Designing a minibinder against a CENP-V/GFA domain

The target was a CENP-V/GFA domain-containing protein from Alphaproteobacteria, possibly one domain of a longer chain. Its site lay along an exposed strand, with a short helix at one end and neighboring strands and loops around it.

Target sequence: MELNGGCLCGRIRFNVTSEPRVHYCHCDMCRRATGSAFAVLAWVPSPDLTWIDATPAYRRSSPIAQRGFCPACGSPLSLAYDVSPGEIALHVGTFDDPARLEPRYNYGSGQRLGWVCCGVDLPHRETEERW

Starting binder, 94 residues: GEKIFNMVLSKLIAALESEGFKNVTGSPSVSGDDDDDDAILSLKFPLEVNGRRKTVIINLRAPDVEDDDEEELKDSLLSQADKKLDIVVRLLRR

Folding the sequences together gives this model.
């Protein structure tokens, strides 16, 4: 399994070697971090992720979370929690072939905007699963 | 542990240099010192490809081994590193 992606300007590239766990995220932080009505996150084991060319800049979005982004073009790239260093999420829109990354569940459904119909048929989870 | 991380780092620097990449340096960092999970060793390699500066980050799982079994830790990290090297070299040459 090999999937590739990167930021809008192409300066930061990544490679992942395992099948991601993909979900919609309806939480307020994901909306603000992306500027979208919702996010779609692809979680991979940290050892399966390689950064190439340039590396993200990071910004803490809460006491427990860091978000990676491209400092040249602003693309949001990643989300990681301090308590789960063995996994990291990448925004599905940063993959070269995002059609392969169909979400399987929802996170944060209590904050879902009422006019968003994506994911309504999928399970709702509070994810505590690890790789 | 830190001696093993530096040994793995040095092996990868030498391997990248043998592939023709220049000015290769490296630094380790460790995260995830939780008793329930293995730590993550991140290896960051600034290097030069065709006169351009690039940076690679490789992440390895550092298993929590018994104090007297650091050879197992070394072997695990080196095995993971060998697999990552092939991917990194290919991506750097595209």
């Amino acid at each position: 399994m090999e999937l590739n992606g990167g930021c809008l300007c192409g300066r930061i590239r990544f490679n992942v070697t395992s099948e991601p766990r993909v979900h919609y995220c309806h939480c307020d932080m994901c909306r603000r971090a992306t500027g979208s009505a919702f996010a779609v996150l692809a979680w991979v084991p940290s050892p399966d992720l390689t950064w190439i060319d340039a590396t993200p800049a990071y910004r803490r979005s809460s006491p427990i979370a860091q978000r990676g982004f491209c400092p040249a073009c602003g693309s949001p790239l990643s989300l990681a929690y301090d308590v789960s260093p063995g996994e990291i999420a990448l925004h599905v829109g940063t993959f070269d072939d995002p059609a392969r990354l169909e979400p399987r569940y929802n996170y944060g459904s209590g904050q879902r905007l009422g006019w968003v119909c994506c994911g309504v048929d999928l399970p709702h989870r509070e994810t505590e699963e690890r790789w | 542990g830190e001696k093993i991380f530096n040994m793995v780092l040095s092996k990868l620097i030498a391997a990248l240099e043998s592939e023709g990449f220049k000015n290769v340096t490296g630094s380790p960092s460790v995260s995830g010192d939780d008793d329930d999970d293995d730590a993550i060793l991140s290896l960051k390699f600034p290097l030069e490809v065709n006169g351009r500066r690039k940076t690679v980050i490789i992440n390895l799982r550092a298993p929590d081994v018994e104090d007297d079994d650091e050879e197992e830790l070394k072997d695990s990290l080196l095995s993971q590193a060998d697999k990552k090297l092939d991917i990194v070299v290919r991506l750097l040459r595209r």

All structures and outcomes here were computed predictions, and none was tested by experiment. In the starting model, the binder's third strand paired with the target's strand at W51 and D53, while its second helix reached the target's E2, N15 and I52. Each variant was built from the best design so far, called the reference, and compared with it.

The first variant combined T55→F and V56→Y in the binder's third strand. Binder T55 had made a backbone hydrogen bond with target D53 and touched the target's own T55, while V56 had rested on target I52. With both changes applied, predicted binding was greatly reduced. The model could no longer place the binder reliably. Adjacent aromatic rings may have crowded the paired strands, though neither could be blamed individually.

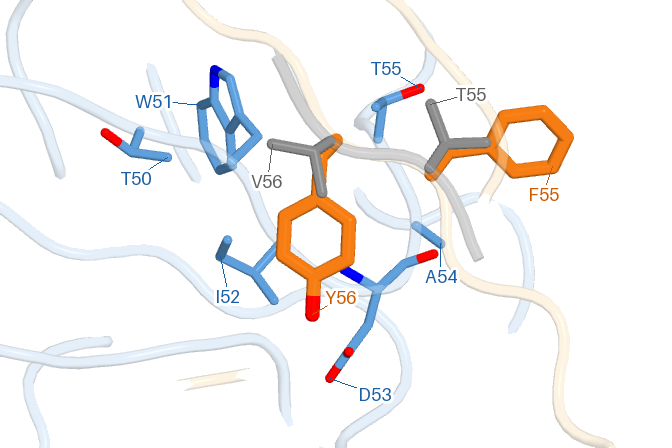
T55→F and V56→Y laid onto the earlier pose near target I52, D53 and T55, with old side chains gray, new ones orange and target residues blue. In every panel, a dashed line is a polar contact in that particular model; the text goes by what most predictions agree on, which may be fewer bonds.

T55→I was then tried alone, at the same binder position beside target D53 and T55. In this variant, the predicted hold on the target was much weaker, with no dependable binding arrangement. Isoleucine keeps threonine's branched shape but replaces its hydroxyl with hydrocarbon, which suggested that a greasy side chain suited this polar spot poorly.

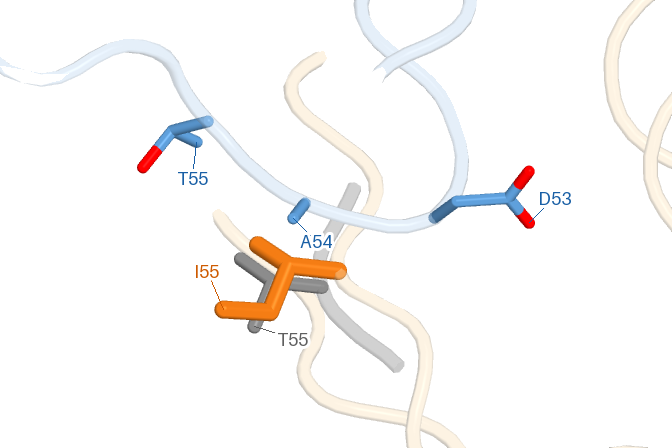
T55→I beside target D53, A54 and T55.

Next came N59→Q with R94→H. Binder N59, in the third strand, had hydrogen-bonded to the backbone of target S46 and L49, and the terminal R94 had formed a salt bridge with target D53. The predicted verdict was strongly destabilizing for binding, and the binder's position became uncertain. Glutamine may have overshot the backbone groups that asparagine reached, while histidine, shorter and mostly neutral, would be a poor substitute in a salt bridge. Either could have mattered.

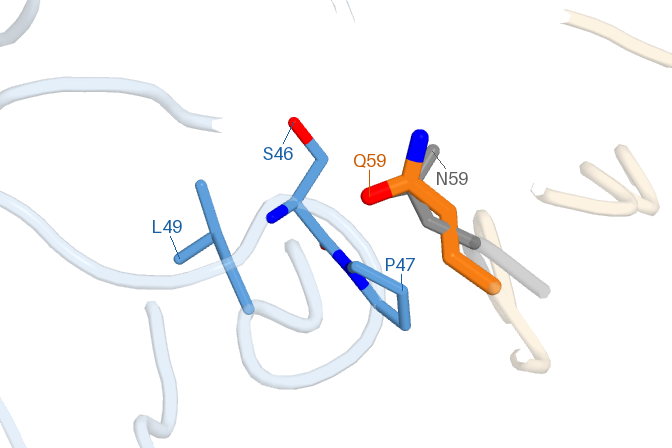
N59→Q near target S46, P47 and L49.

L60→Y replaced a third-strand leucine that had only grazed target P47. Following this change, predicted binding was reduced. Tyrosine made just as little contact with P47, so the contacts did not explain the decline.

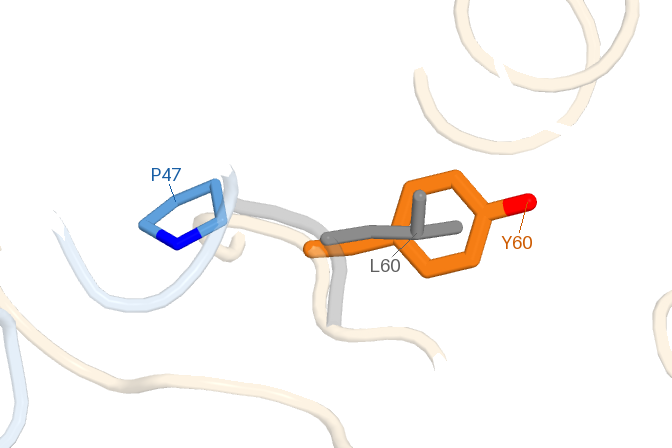
L60→Y near target P47.

Another variant paired N59→E with L91→F. Binder N59 had engaged the backbone of target S46 and L49, while L91, in the second helix, had nestled against target N15 and I52. Set against the reference, its predicted binding was far inferior, and no trustworthy complex emerged. Glutamate cannot donate hydrogen bonds to backbone carbonyls as asparagine can, and phenylalanine may have been too bulky for leucine's place. Their effects could not be separated.

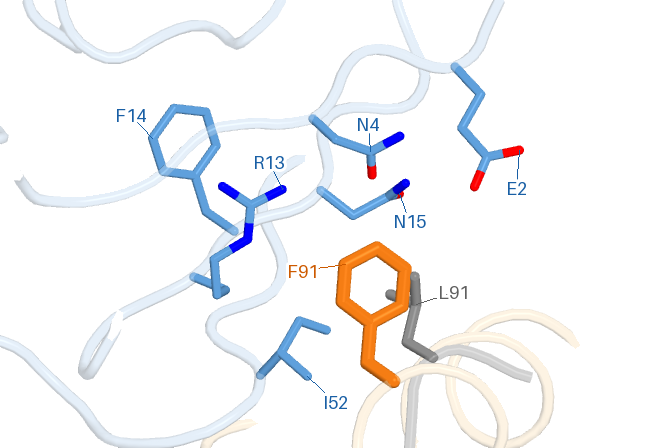
L91→F near target E2, N15 and I52.

The same binder positions were changed again as N59→D and L91→A, replacing the amide that met target S46 and L49 and the leucine against target N15 and I52. With these applied, binding was predicted to fall sharply, leaving the docking unresolved. Aspartate preserves asparagine's size but loses its donor group, and alanine would leave most of leucine's space empty. Both were plausible causes.

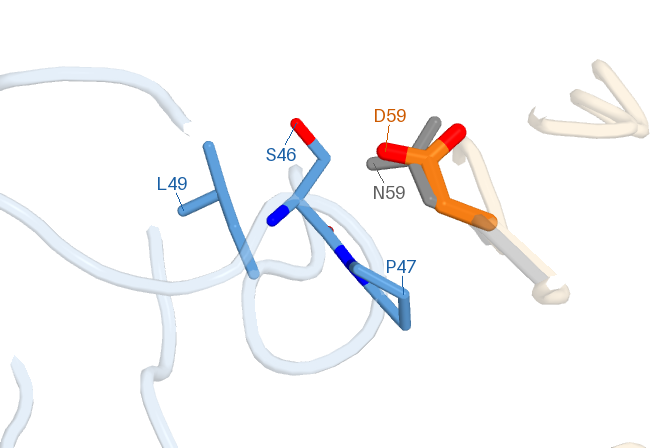
N59→D laid onto the earlier pose near target S46, P47 and L49.

V56→F, on its own, replaced the binder valine lying against target I52. The modelled hold on the target was much weaker, and the binder found no convincing placement. Because both residues are hydrophobic, the likely problem was size or shape: a ring might not fit where the compact, strand-favoring valine had.

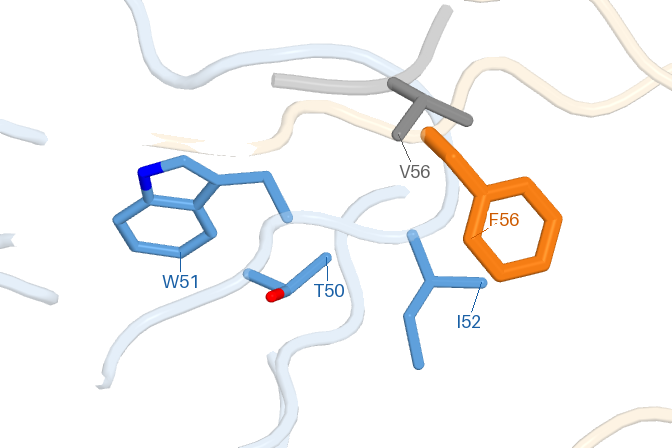
V56→F beside target T50, W51 and I52.

V56→D and I57→E came together. Binder V56 had touched target I52, while I57 had paired through its backbone with target W51 and leaned on W51 and T55. The computed verdict was heavily destabilizing, with no reliable bound structure. Putting negative charges against nonpolar side chains, close to the acidic target D53, was probably costly, although each change's share remained unknown.

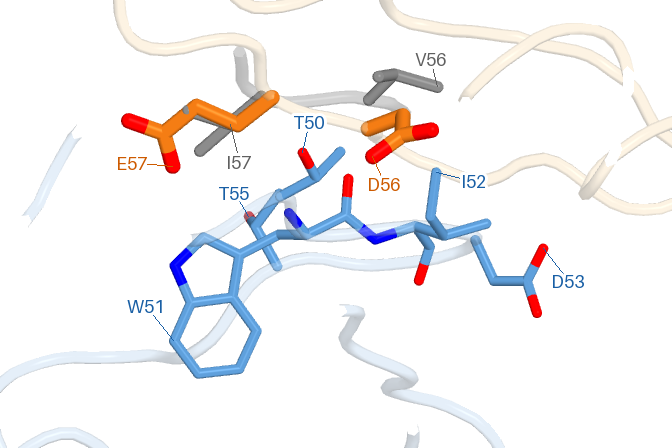
V56→D and I57→E laid onto the earlier pose near target W51, I52 and D53.

T55→K returned to the binder threonine that bonded to the backbone of target D53 and touched target T55. Following this change, predicted binding was enhanced, and the variant became the reference. K55 kept the backbone hydrogen bond but lost the contact with target T55. A flexible, positive side chain may have suited the acidic surroundings better than threonine or the hydrophobic replacements did. No salt bridge from K55 appeared, however, so that explanation stayed tentative.

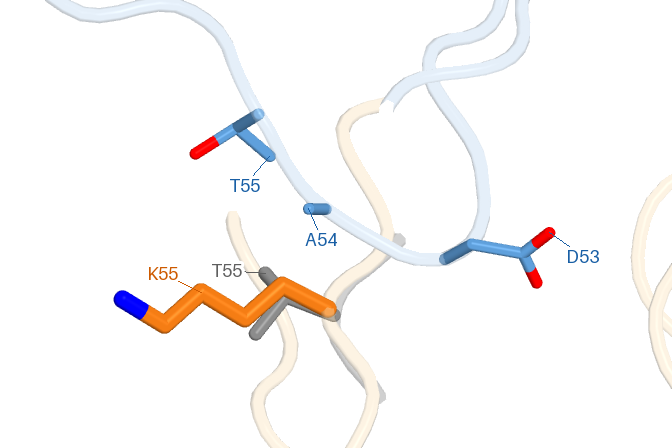
T55→K beside target D53, A54 and T55.

With K55 carried forward, P28→F changed a residue in the binder's first strand that had no lasting contact with the target. Compared with the reference, its predicted binding was far inferior, and the pose could not be established. Interface contacts offered no explanation; the proline may have helped shape the binder's own fold.

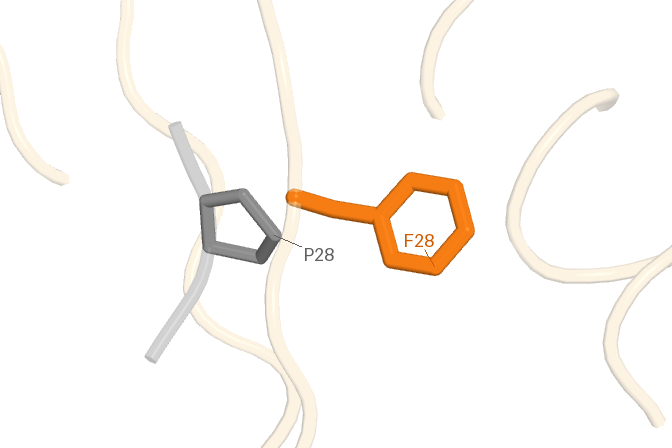
P28→F, with no target residue close enough to be drawn.

R94→T altered the binder's terminal arginine, which in the current reference no longer held a consistent contact with the target. With it applied, expected binding dropped steeply, and the model lost confidence in the complex. No lost contact accounted for this. The positive charge may have helped at longer range, which would also fit the earlier variant containing histidine here.

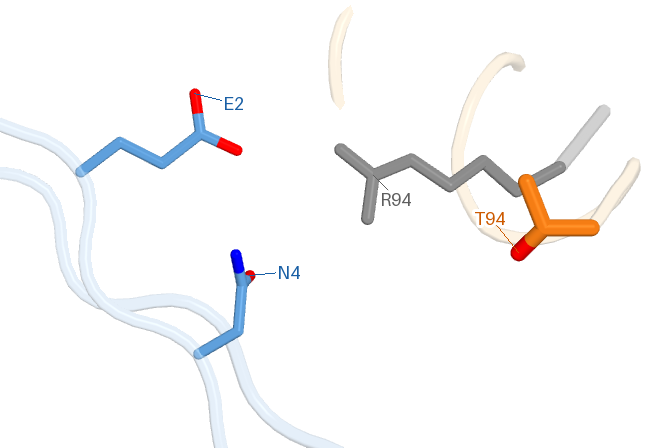
R94→T near target E2 and N4.

D33→S and D38→E lay in an acidic binder loop, where neither aspartate had steadily touched the target. In this variant, the predicted hold was weaker. S33 settled against target P85, while E38 made no lasting contact. Binder K55 gained a backbone hydrogen bond with target A54, N59 met target P47, and R61 formed a salt bridge with target D48. However, binder I40 lost target S46 and P85, and V56 lost target I52. That lost packing may have outweighed the gains.

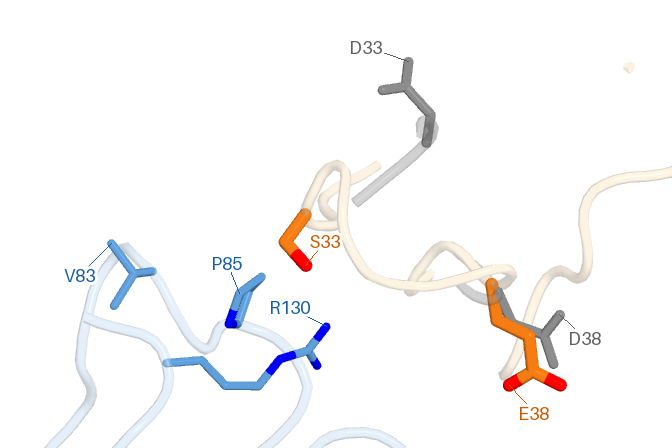
D33→S and D38→E near target V83, P85 and R130, with the old binder laid onto the new pose.

V56→L and I57→Y enlarged the binder residues that had lain against target I52 and against target W51 and T55, respectively. The predicted verdict was severely destabilizing, with no credible docking. Both changes gave up the branching near the backbone that favors strands, and both added bulk. The result fitted a tight space at position 56, but tyrosine could equally have been responsible.

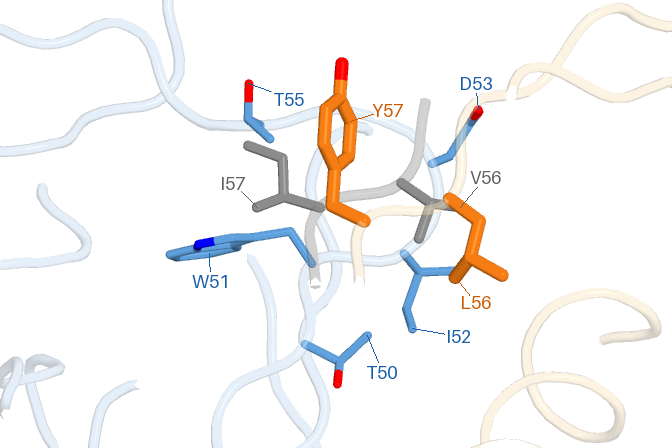
V56→L and I57→Y near target W51, I52 and T55.

D33→S was then combined with I57→Q. Binder D33 had lacked a steady partner, while I57 had backbone-bonded to target W51 and touched W51 and T55. Following these changes, predicted binding was enhanced, and this variant became the reference. S33 only brushed target V83 and P85. Q57 kept both the backbone bond and the packing with W51, and binder K55 now touched target T55 and gained a backbone bond with target A54. Binder K84 lost a hydrogen bond to target T50. Slender, neutral glutamine may have allowed longer strand pairing, but the A54 bond had also appeared in the other variant containing S33, and neither change was tested alone.

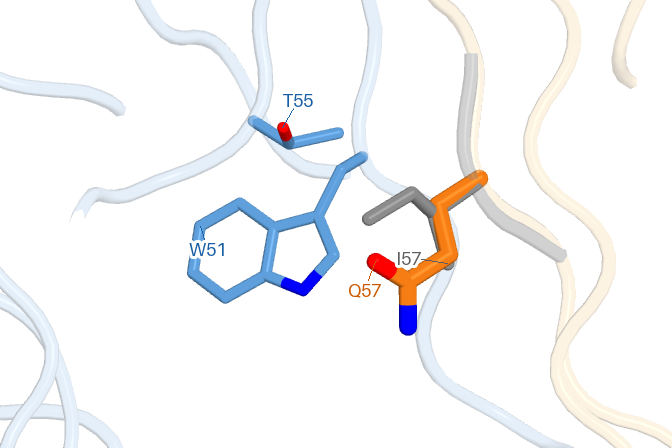
I57→Q beside target W51 and T55.

On this background of S33, K55 and Q57, I40→L changed a second-strand binder residue that had fitted against target S46, P47, P85 and G86. Set against the reference, its predicted binding was essentially indistinguishable, so I40 stayed. Leucine retained S46 and P47 but lost P85 and G86, and binder V56 lost target I52. Meanwhile, binder N59 gained contact with target P47 and binder I87 with target N15, perhaps balancing those losses.

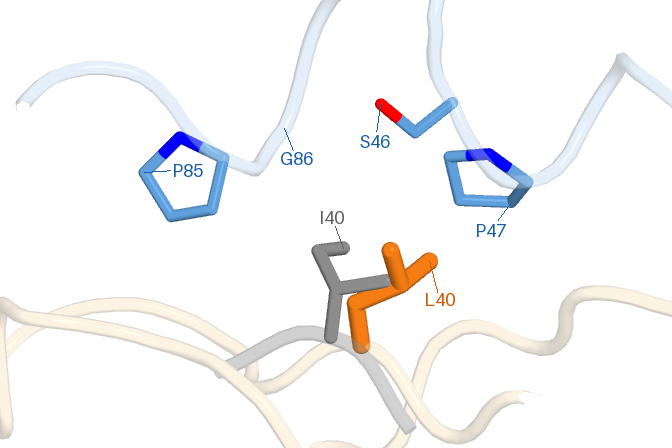
I40→L near target S46, P47, P85 and G86.

L91→D replaced the binder's helical leucine against target N15 and I52. With this change applied, predicted binding was drastically reduced, and the binder had no well-defined position. Aspartate probably paid for putting a charge against I52 and near the acidic target E2, and it is also a poor helix former.

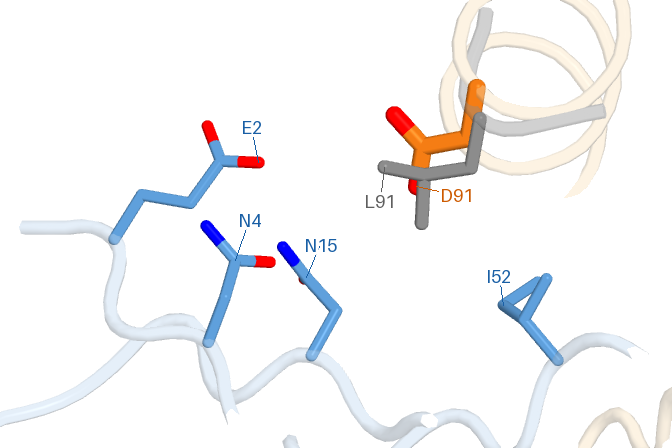
L91→D laid onto the earlier pose near target E2, N15 and I52.

R90→S was combined with L91→M in the same helix. Binder R90 had formed a salt bridge with target E2, and L91 had contacted target N15 and I52. The binder's modelled hold was weaker. S90 made no persistent contact, whereas M91 kept both of leucine's partners and binder I87 gained contact with target N15. The missing salt bridge was the likelier cause, though methionine was not tested separately.

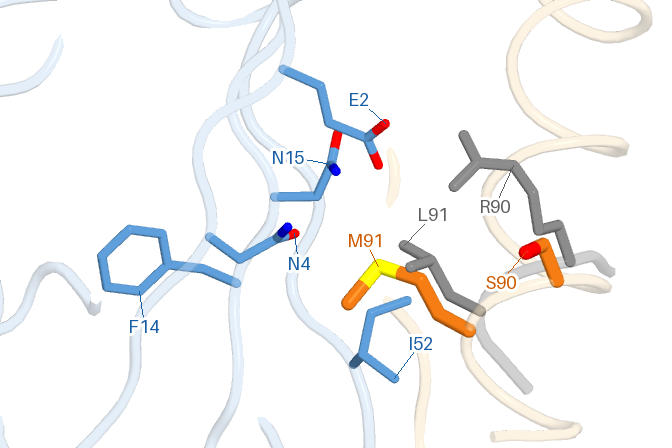
R90→S and L91→M near target E2, N15 and I52.

The best design overall carried D33→S, T55→K and I57→Q. Its predicted binding was far better than that of the start, and its interface was modelled with confidence.

Final binder: GEKIFNMVLSKLIAALESEGFKNVTGSPSVSGSDDDDDAILSLKFPLEVNGRRKKVQINLRAPDVEDDDEEELKDSLLSQADKKLDIVVRLLRR

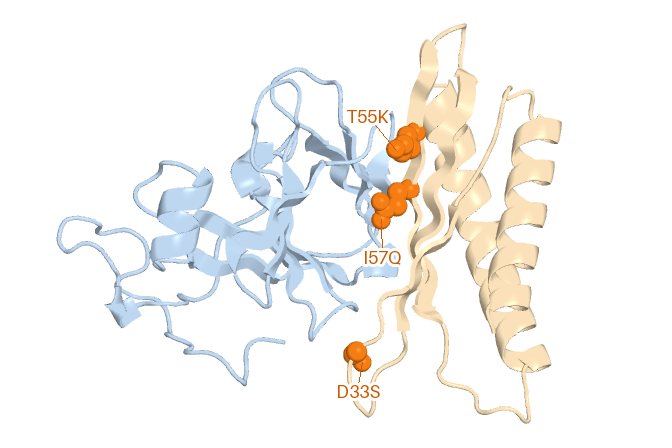
The whole final complex, with the target pale blue, the binder pale orange and the changed side chains as orange spheres.

Taken together, the predictions favored a binder that paired its third strand with the backbone of target W51, D53 and A54. Along that strand, they favored lysine over hydrophobic residues at binder position 55, compact valine at 56 against target I52, and neutral glutamine at 57 against target W51, the last supported only together with S33. Asparagine at 59 supplied hydrogen bonds to the backbone of target S46 and L49, and every replacement, always made alongside another change, was predicted to bind far worse.

Around the strand, the predictions favored aliphatic packing: isoleucine or leucine at binder position 40 against target S46 and P47, and leucine at 91 against target N15 and I52, with L92 also covering I52. Positive side chains met the target's acids, binder K54 and R94 at D53 and binder R90 at E2, although R94 also sat near the like-charged target R13. The predictions argued against aromatic rings at binder positions 56 and 60, acidic residues facing target I52, and replacing binder P28 or R94 merely because they showed no steady contact.